# Side-chain replacements in a nanobody against a Macrococcus DUF4825 protein

The target was a DUF4825 domain-containing protein from Macrococcus.

Target sequence: MKIGGPPVNKLLIAITILLLSACGQQKVDNVDSLWKHKTEYVGDNSKVINILSEAGAKDIGDYKIKIESDKKPYGLKVNYENVKDMDPEQLEKLAAVTMGLVGNLERMQINADGKDYDYTIDEINKKFNKDVKDLSKDKQKLKSFLEK

Starting nanobody (VHH), numbered sequentially along the chain: QVQLVETGGGLVQPGGSLRLSCTASGFTFGRYTMNWVRQAPGKGLEWLSGISSDGDSTYYADSVKGRFTISRDNAKNTLYLQMNSLQPDDTAVYFCAKIFPTYLGVIVEDDKKDYWGQGTQVTVSS

Here is the predicted structure of the unmutated complex.
């Protein structure tokens, strides 16, 4: 008799609960982690990588970066090797948060699905109608930006 | 020219402690994450620890977490590694480095050059 419920359903429920817990916790912690990792210098690569991760870069796919600090304006390339679904607004927000929290970073290029998405600090500030460098000066502005 | 010079290595008994220092010159030390890396005899390079430019974020490999403490003094252009509870398998050459290791699974490149020190030998033996 198979009326006592299949073990498969209980296993799927347990797996689902674990996944939901991990996802929920990551969203709540992003503001504090991003604020902790703000830095003046793109060469501070440990903080730069943490900013990208907490701003959602890993949600888009696997990537590598290139820091371009030989001459101004200093830049950062993000090269995705595989991308699932990608929303251009997600890329704009990733660029805005990253350039806002890395003081001397003024341009980014994100390569995804064979396309280059180029951002300058001026373009980002115009798009969002604010100086995104203020995200590193006021934690409430960072929090409000991330909630939109 | 860029120089990274490690000191403070030596022979120590199991359970002992050592403090390594690394003095940097030829680049703006305070703008970069700095790292400690070691190479045990016959083994590859093992990243141990990193510290952010301002010193407020520190990162450790699981093999040394809780035993080793990274720190820096930007006014002195000096990186430190305090090593406690040393065991024989900590025997290695220890390098100070301005490098771009894989952090959080992310490969990092830079258009500026990586810099390595000459290394200092640490030997943990009875």
């Amino acid at each position: 008799m198979k009326i006592g419920g299949p073990p498969v359903n209980k296993l799927l429920i347990a797996i689902t609960i674990l996944l939901l817990s991990a996802c929920g916790q990551q969203k709540v912690d992003n503001v504090d982690s991003l604020w902790k990792h703000k830095t003046e210098y793109v060469g501070d690569n440990s903080k730069v990588i943490n900013i990208l991760s907490e701003a959602g870069a890993k949600d888009i796919g696997d990537y590598k970066i290139k820091i371009e600090s030989d001459k101004k304006p200093y830049g950062l390339k993000v090269n995705y090797e595989n991308v699932k679904d990608m929303d251009p607004e997600q890329l704009e927000k990733l660029a805005a948060v990253t350039m806002g929290l890395v003081g001397n970073l003024e341009r980014m290029q994100i390569n995804a699905d064979g396309k280059d998405y180029d951002y300058t600090i001026d373009e980002i500030n115009k798009k969002f109608n604010k100086d995104v460098k203020d995200l590193s000066k006021d934690k409430q502005k960072l929090k409000s930006f991330l909630e939109k | 020219q860029v120089q990274l010079v490690e000191t403070g290595g030596g022979l120590v008994q199991p359970g002992g402690s050592l403090r390594l220092s690394c003095t940097a010159s030829g680049f703006t030390f305070g703008r970069y994450t700095m790292n400690w890396v070691r190479q045990a005899p016959g083994k590859g390079l093992e990243w141990l620890s990193g510290i952010s430019s301002d010193g407020d974020s520190t990162y450790y490999a699981d093999s040394v977490k809780g035993r080793f403490t990274i720190s820096r003094d930007n006014a002195k252009n000096t990186l430190y590694l305090q090593m406690n509870s040393l065991q024989p398998d900590d025997t290695a050459v220890y390098f100070c480095a301005k490098i771009f290791p894989t952090y959080l699974g992310v490969i990092v490149e830079d258009d500026k050059k990586d810099y390595w020190g000459q290394g200092t030998q640490v030997t943990v033996s009875s």

All structures and effects on binding described here were computed, each outcome reflecting how a structure prediction model judged the interface rather than any measurement.

## Round 1: S52→K + D111→K

The starting nanobody was the first template, the running best against which variants were compared. Its S52, in CDR2, lay against target K47, while D111, in CDR3, touched target E68 and hydrogen-bonded to the backbone of I67, S69 and D70.

Replacing both with lysine was predicted to impair binding severely, and no reliable pose emerged. Repulsion from target K47 or loss of the aspartate's hydrogen bonds could have been responsible.

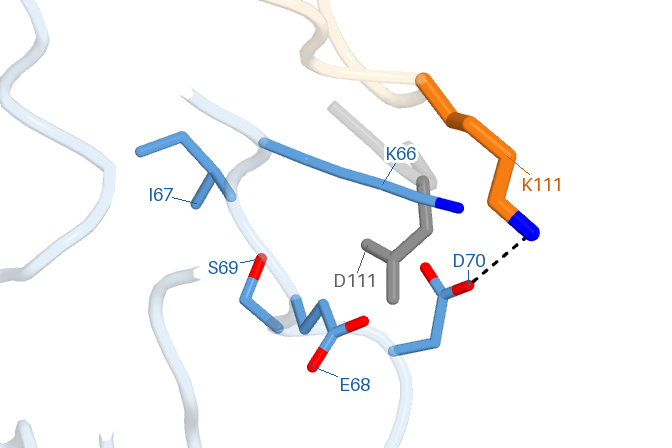
D111→K is shown beside target residues K66 to D70, with the old side chain gray, the new one orange and the target's residues blue. Dashes in these pictures mark polar contacts in a single prediction; the description keeps to bonds found in a majority of the models.

## Round 2: T33→S + S53→G

Binder T33, in CDR1, hydrogen-bonded to target D44, N45 and S46 and rested against S46. In CDR2, S53 touched and hydrogen-bonded to target D44.

The variant came out behind in the prediction. S33 kept most of the hydrogen bonds but lost the packing, and G53 retained only a backbone bond to target D44. The smaller residues probably fitted this polar patch more loosely.

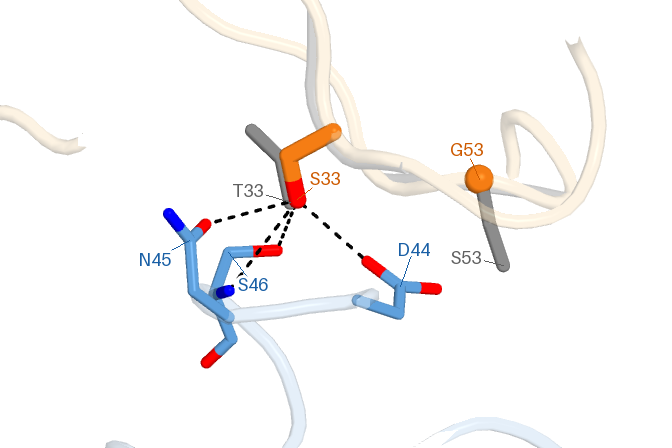
T33→S + S53→G is shown with target D44, N45 and S46, the old binder laid onto the new pose.

## Round 3: Y59→S + E109→R

Y59, in CDR2, touched target S46 and hydrogen-bonded to N50. E109, in CDR3, paired its backbone with target I65 and I67 and lay alongside K66.

A large loss of binding was predicted. The pose shifted, and neither new residue held a stable contact. Arginine may have been unwelcome beside the positive target K66, although losing the tyrosine ring could also have mattered.

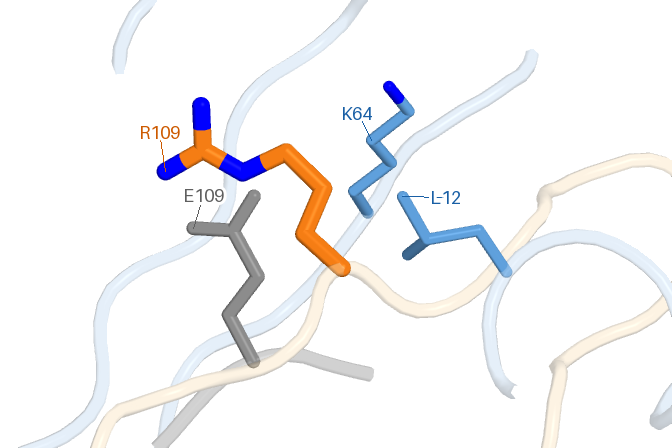
E109→R is shown with target L12 and K64, the old binder laid onto the new pose.

## Round 4: Y103→F + L104→G

In CDR3, Y103 rested on target S46 and I49. Its neighbor L104 touched target I49 and N50 and hydrogen-bonded through its backbone to K58.

Predicted binding hardly changed, and the template stayed. F103 kept the tyrosine's partners, while G104 only grazed target T16 and I17. Both the hydroxyl and the leucine side chain appeared dispensable.

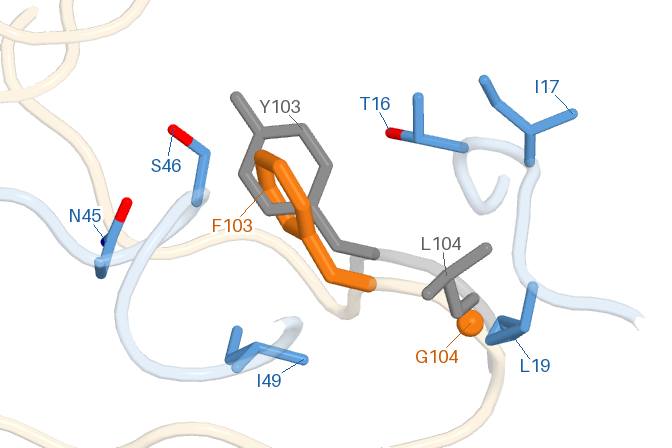
Y103→F + L104→G is shown with target T16, I17, S46 and I49, the old binder laid onto the new pose.

## Round 5: Y103→F + L104→N

The same binder residues, both resting on target I49, were replaced again, with a polar amide taking the leucine's place.

This variant came out about level in the prediction and was not retained. F103 touched target I17, S46 and I49. N104 touched target L19, hydrogen-bonded to N50 and kept the backbone bond to K58, an exchange that apparently offered no net advantage.

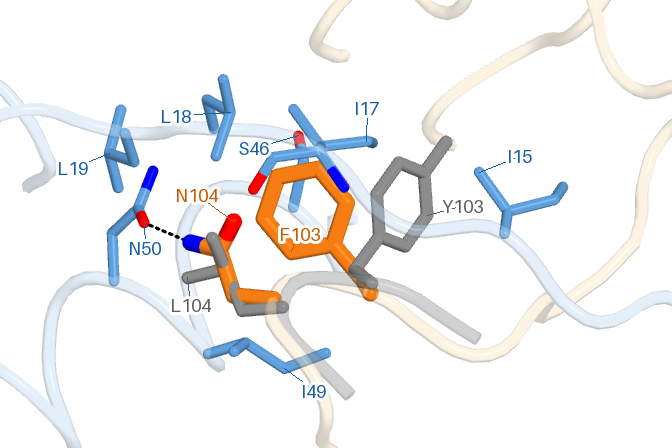
Y103→F + L104→N is shown with target I17, L19, S46, I49 and N50, the old binder laid onto the new pose.

## Round 6: L104→G + K112→S

Binder L104 lay against target I49 and N50, and K112, farther along CDR3, against target S69.

The prediction was essentially unchanged, leaving the template in place. G104 formed a backbone hydrogen bond with target I15, and S112 merely brushed target K10, I67, S69 and D70. Neither original side chain seemed to bear much of the interface.

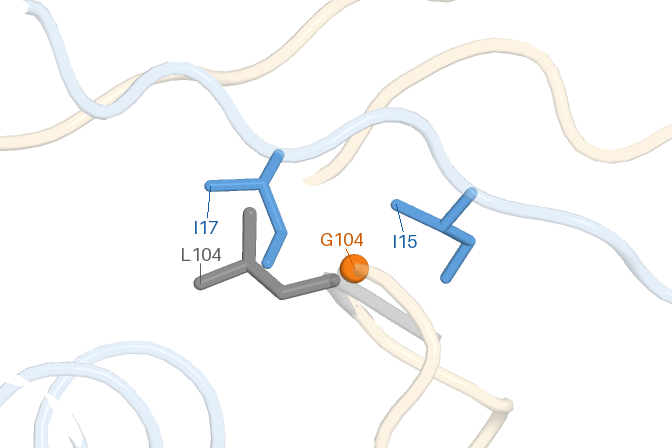
L104→G is shown with target I15 and I17, the old binder laid onto the new pose.

## Round 7: G30→Y + Y103→F

G30, in CDR1, scarcely reached target Y41, while binder Y103 sat on target S46 and I49.

The pair was predicted to improve binding, and this variant became the template. In a shifted pose, Y30 packed against target Y41 and F103 added target I17. The new aromatic contact was a plausible cause, since earlier pairs containing Y103→F had been neutral, but neither replacement was tested alone.

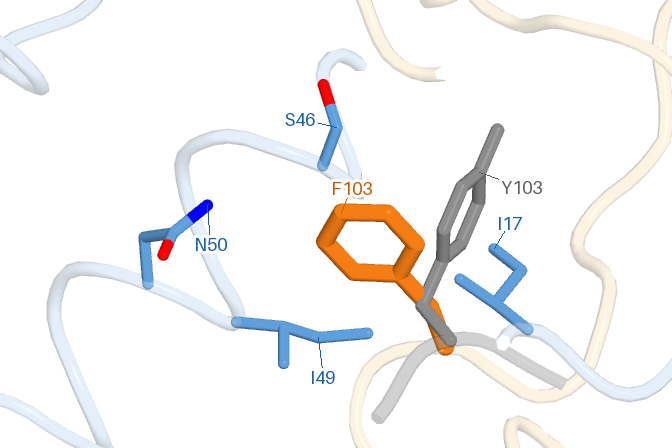
Y103→F is shown with target I17, S46, I49 and N50, the old binder laid onto the new pose.

## Round 8: S52→K + G105→D

Binder S52 rested against target K47, and G105, in CDR3, made only glancing contact with target L19.

The variant came out far behind in the prediction and could not be placed with confidence. As in round 1, a long, positive side chain beside target K47 was a likely liability, though the accompanying replacement prevented firm attribution.

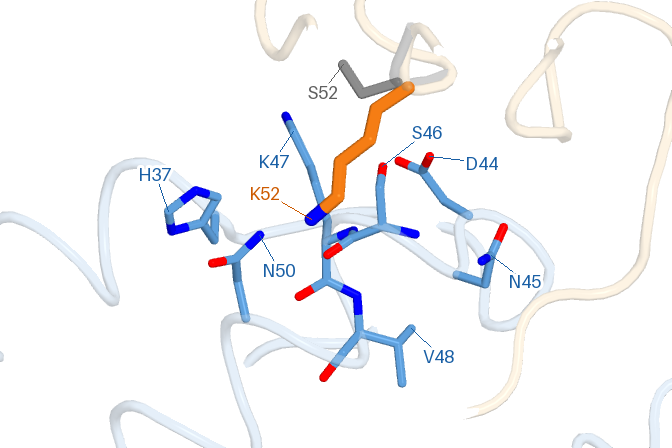
S52→K is shown with target D44, S46, K47 and N50, the variant laid onto the earlier design's pose.

## Round 9: S53→P

Binder S53 touched target D44 and hydrogen-bonded to it through both backbone and side chain.

Proline came out ahead in the prediction and was carried into the template. It gave up those bonds but packed against target Y41 and D44. Nearby, binder Y32 gained a hydrogen bond to target S69, and binder T33 traded bonds with target D44 and the N45 backbone for bonds with G43. The ring may have supplied compact packing while stiffening CDR2.

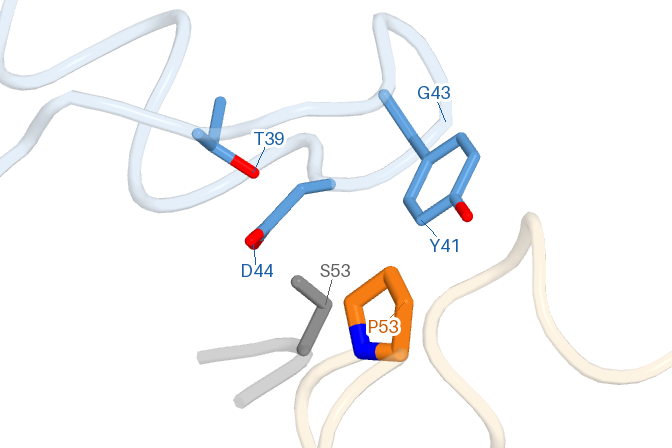
S53→P is shown with target T39, Y41, G43 and D44.

## Round 10: Y32→H + F103→L

Y32, in CDR1, touched target G43 and S69, hydrogen-bonding to the latter. Binder F103 covered target S46 and I49.

Together the replacements were predicted to impair binding greatly, leaving no dependable pose. Smaller side chains may have failed to span these sites, but their separate effects remained unknown.

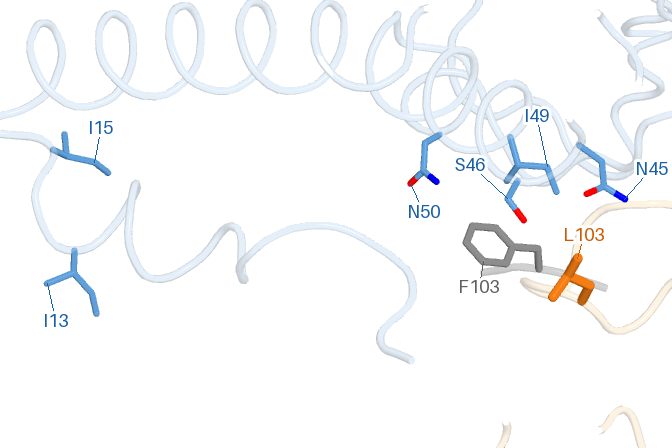
F103→L is shown with target N45, S46, I49 and N50.

## Round 11: R31→G

R31, in CDR1, lay against target Y41 and Y74 and hydrogen-bonded to Y74, but also sat near the like charge of target K72.

Glycine left predicted binding about the same, so the template kept arginine. G31 only skimmed target Y41, G43 and D44. Relief of charge repulsion may have offset the lost contacts.

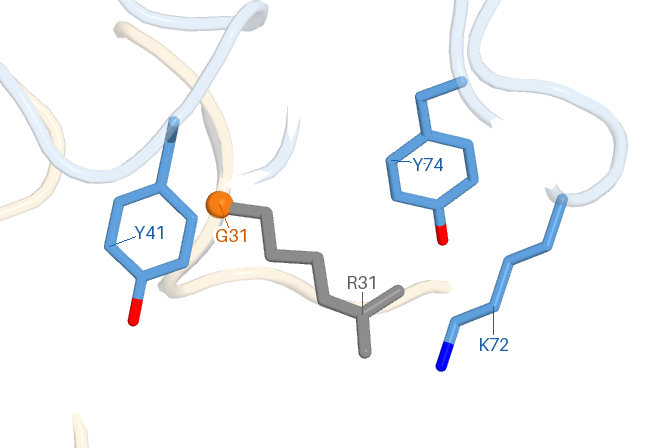
R31→G is shown with target Y41, K72 and Y74.

## Round 12: F100→V + P101→S

In CDR3, F100 nestled against target G43, N45 and I67, while the backbone of binder P101 hydrogen-bonded to target N45.

The prediction put this pair far behind the template, with no trustworthy pose. Valine may have been too short to replace the ring, and serine may have loosened the loop.

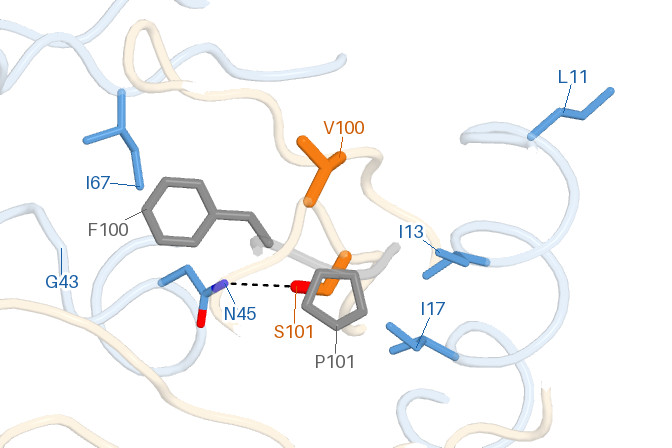
F100→V + P101→S is shown with target G43, N45 and I67.

## Round 13: F100→Q

Binder F100, bridging target G43, N45 and I67, was next replaced alone.

Glutamine was predicted to impair binding sharply. It hydrogen-bonded to target N45 and the G43 backbone but no longer packed against I67, and binder Y32 and T33 lost contacts with target G43. New polar bonds apparently could not substitute for the ring's broad nonpolar surface.

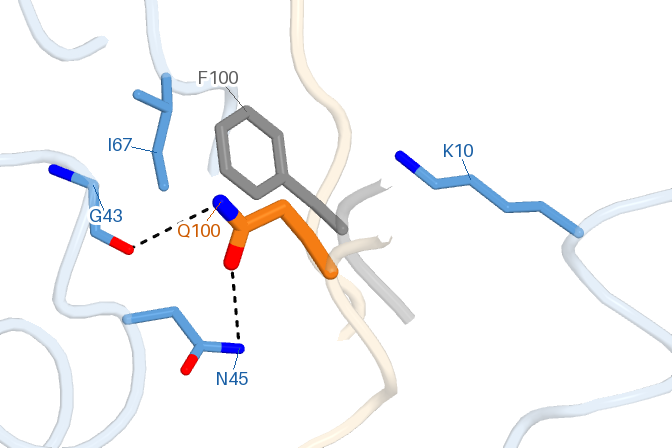
F100→Q is shown with target K10, G43, N45 and I67.

## Round 14: P53→K

The template's P53 fitted against target Y41 and D44.

Lysine came out far behind in the prediction, and no convincing complex was obtained. Although target D44 offered an opposite charge, the site seemed to favor a compact, rigid residue over a long, flexible one.

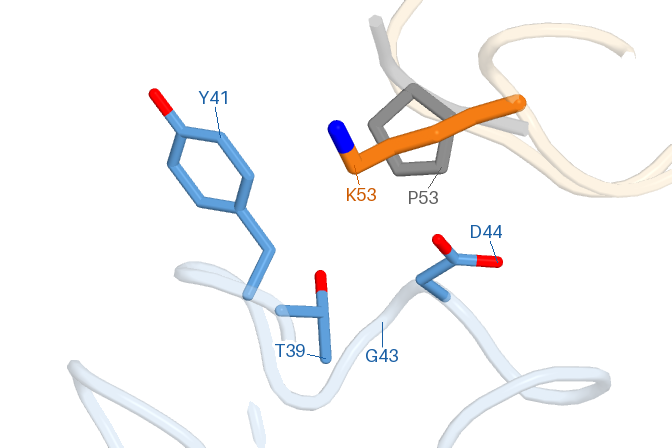
P53→K is shown with target T39, Y41, G43 and D44.

## Round 15: F100→L

This replacement kept a hydrophobic side chain where binder F100 had met target G43, N45 and I67.

Predicted binding fell steeply. L100 made only faint contact with target N45. Taken with the glutamine result, this suggested that the position needed the size and flat shape of the ring as well as its hydrophobicity.

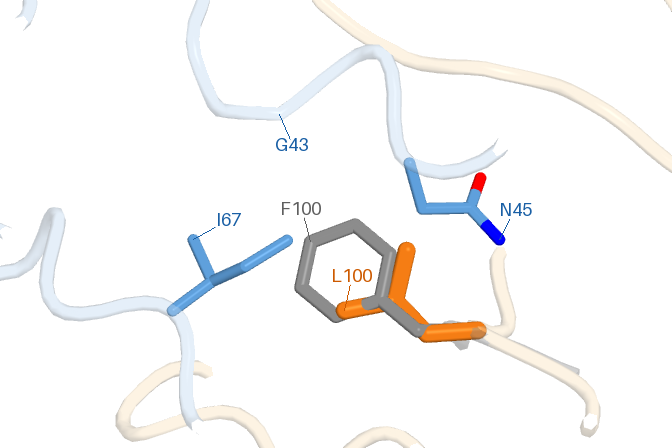
F100→L is shown with target G43, N45 and I67.

## Round 16: P101→L

Binder P101 met the target through a backbone hydrogen bond to N45.

Leucine was predicted to impair binding heavily. L101 touched target I15 instead, and binder F100 lost its packing against target G43, N45 and I67. Proline had probably held CDR3 in a shape that seated the neighboring ring.

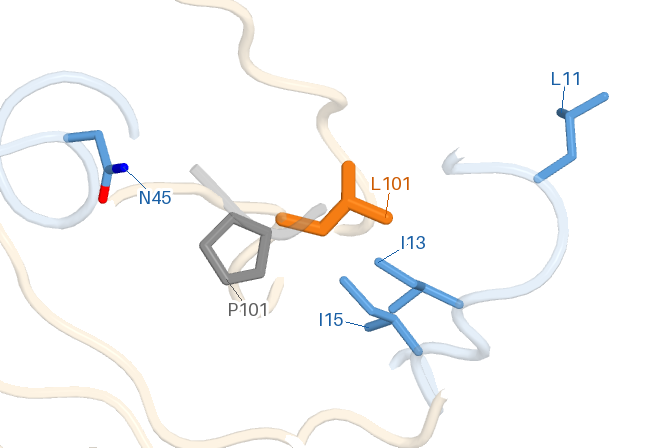
P101→L is shown with target L11, I13, I15 and N45.

## Round 17: Y59→R + I107→E

Binder Y59 leaned on target S46, and I107, in CDR3, paired its backbone with target I65.

The variant came out far behind in the prediction. The pose moved, leaving neither new residue in lasting contact with the target. Arginine may have suited the helix poorly, or glutamate may have disturbed the strand pairing, since it favors extended structure less than isoleucine does.

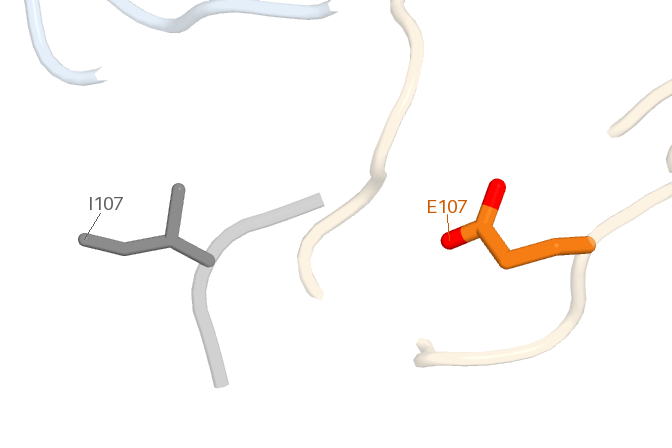
I107→E is shown with the old binder laid onto the new pose and no target residue close enough to draw.

## Round 18: L104→G

In this template, binder L104 touched only target I49.

Removing its side chain made little difference to the prediction, and leucine was retained. G104 formed a backbone hydrogen bond with target I17. In agreement with rounds 4 to 6, the leucine's packing appeared inessential.

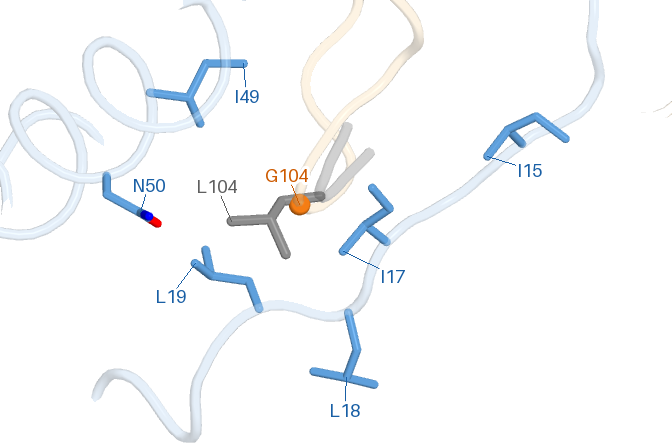
L104→G is shown with target I17, L19, I49 and N50.

## The resulting design

The best design carried G30→Y + S53→P + Y103→F, from rounds 7 and 9. It came out far ahead of the start in the prediction, with a confidently modelled interface.

Final sequence: QVQLVETGGGLVQPGGSLRLSCTASGFTFYRYTMNWVRQAPGKGLEWLSGISPDGDSTYYADSVKGRFTISRDNAKNTLYLQMNSLQPDDTAVYFCAKIFPTFLGVIVEDDKKDYWGQGTQVTVSS

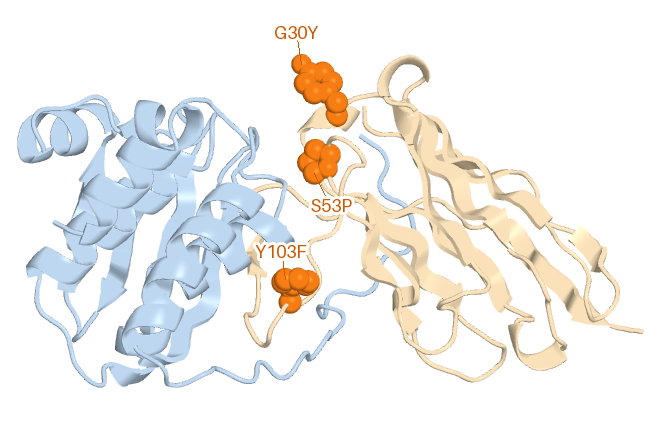
The whole final complex is shown with the target pale blue, the binder pale orange and side chains that differ from the start as orange spheres.

## What the target wanted from a binder

The predictions favored close packing around target Y41 to N45. The clearest preferences were for an aromatic ring at binder position 100, proline at 101, apparently to position that ring, and proline at 53 against target Y41 and D44. Binder Y30 on target Y41 and F103 on target S46 and I49 were favored as a pair.

The best model also kept hydrogen bonds from binder Y32 and T33, binder Y59 against target S46, and an untested salt bridge from binder D56 to target K47. Binder I107, E109 and D111 paired their backbones with the target strand at I65 and I67, though their side chains were varied only alongside other replacements. Binder positions 31, 104 and 112 tolerated smaller residues without predicted gain.

The predictions argued against glutamine or leucine at binder position 100, leucine at 101 and lysine at 53. With less certainty, because the replacements came in pairs, they also disfavored lysine at 52, smaller residues at 32 and 103, loss of the ring at 59, and new or reversed charges along CDR3 from 105 to 111.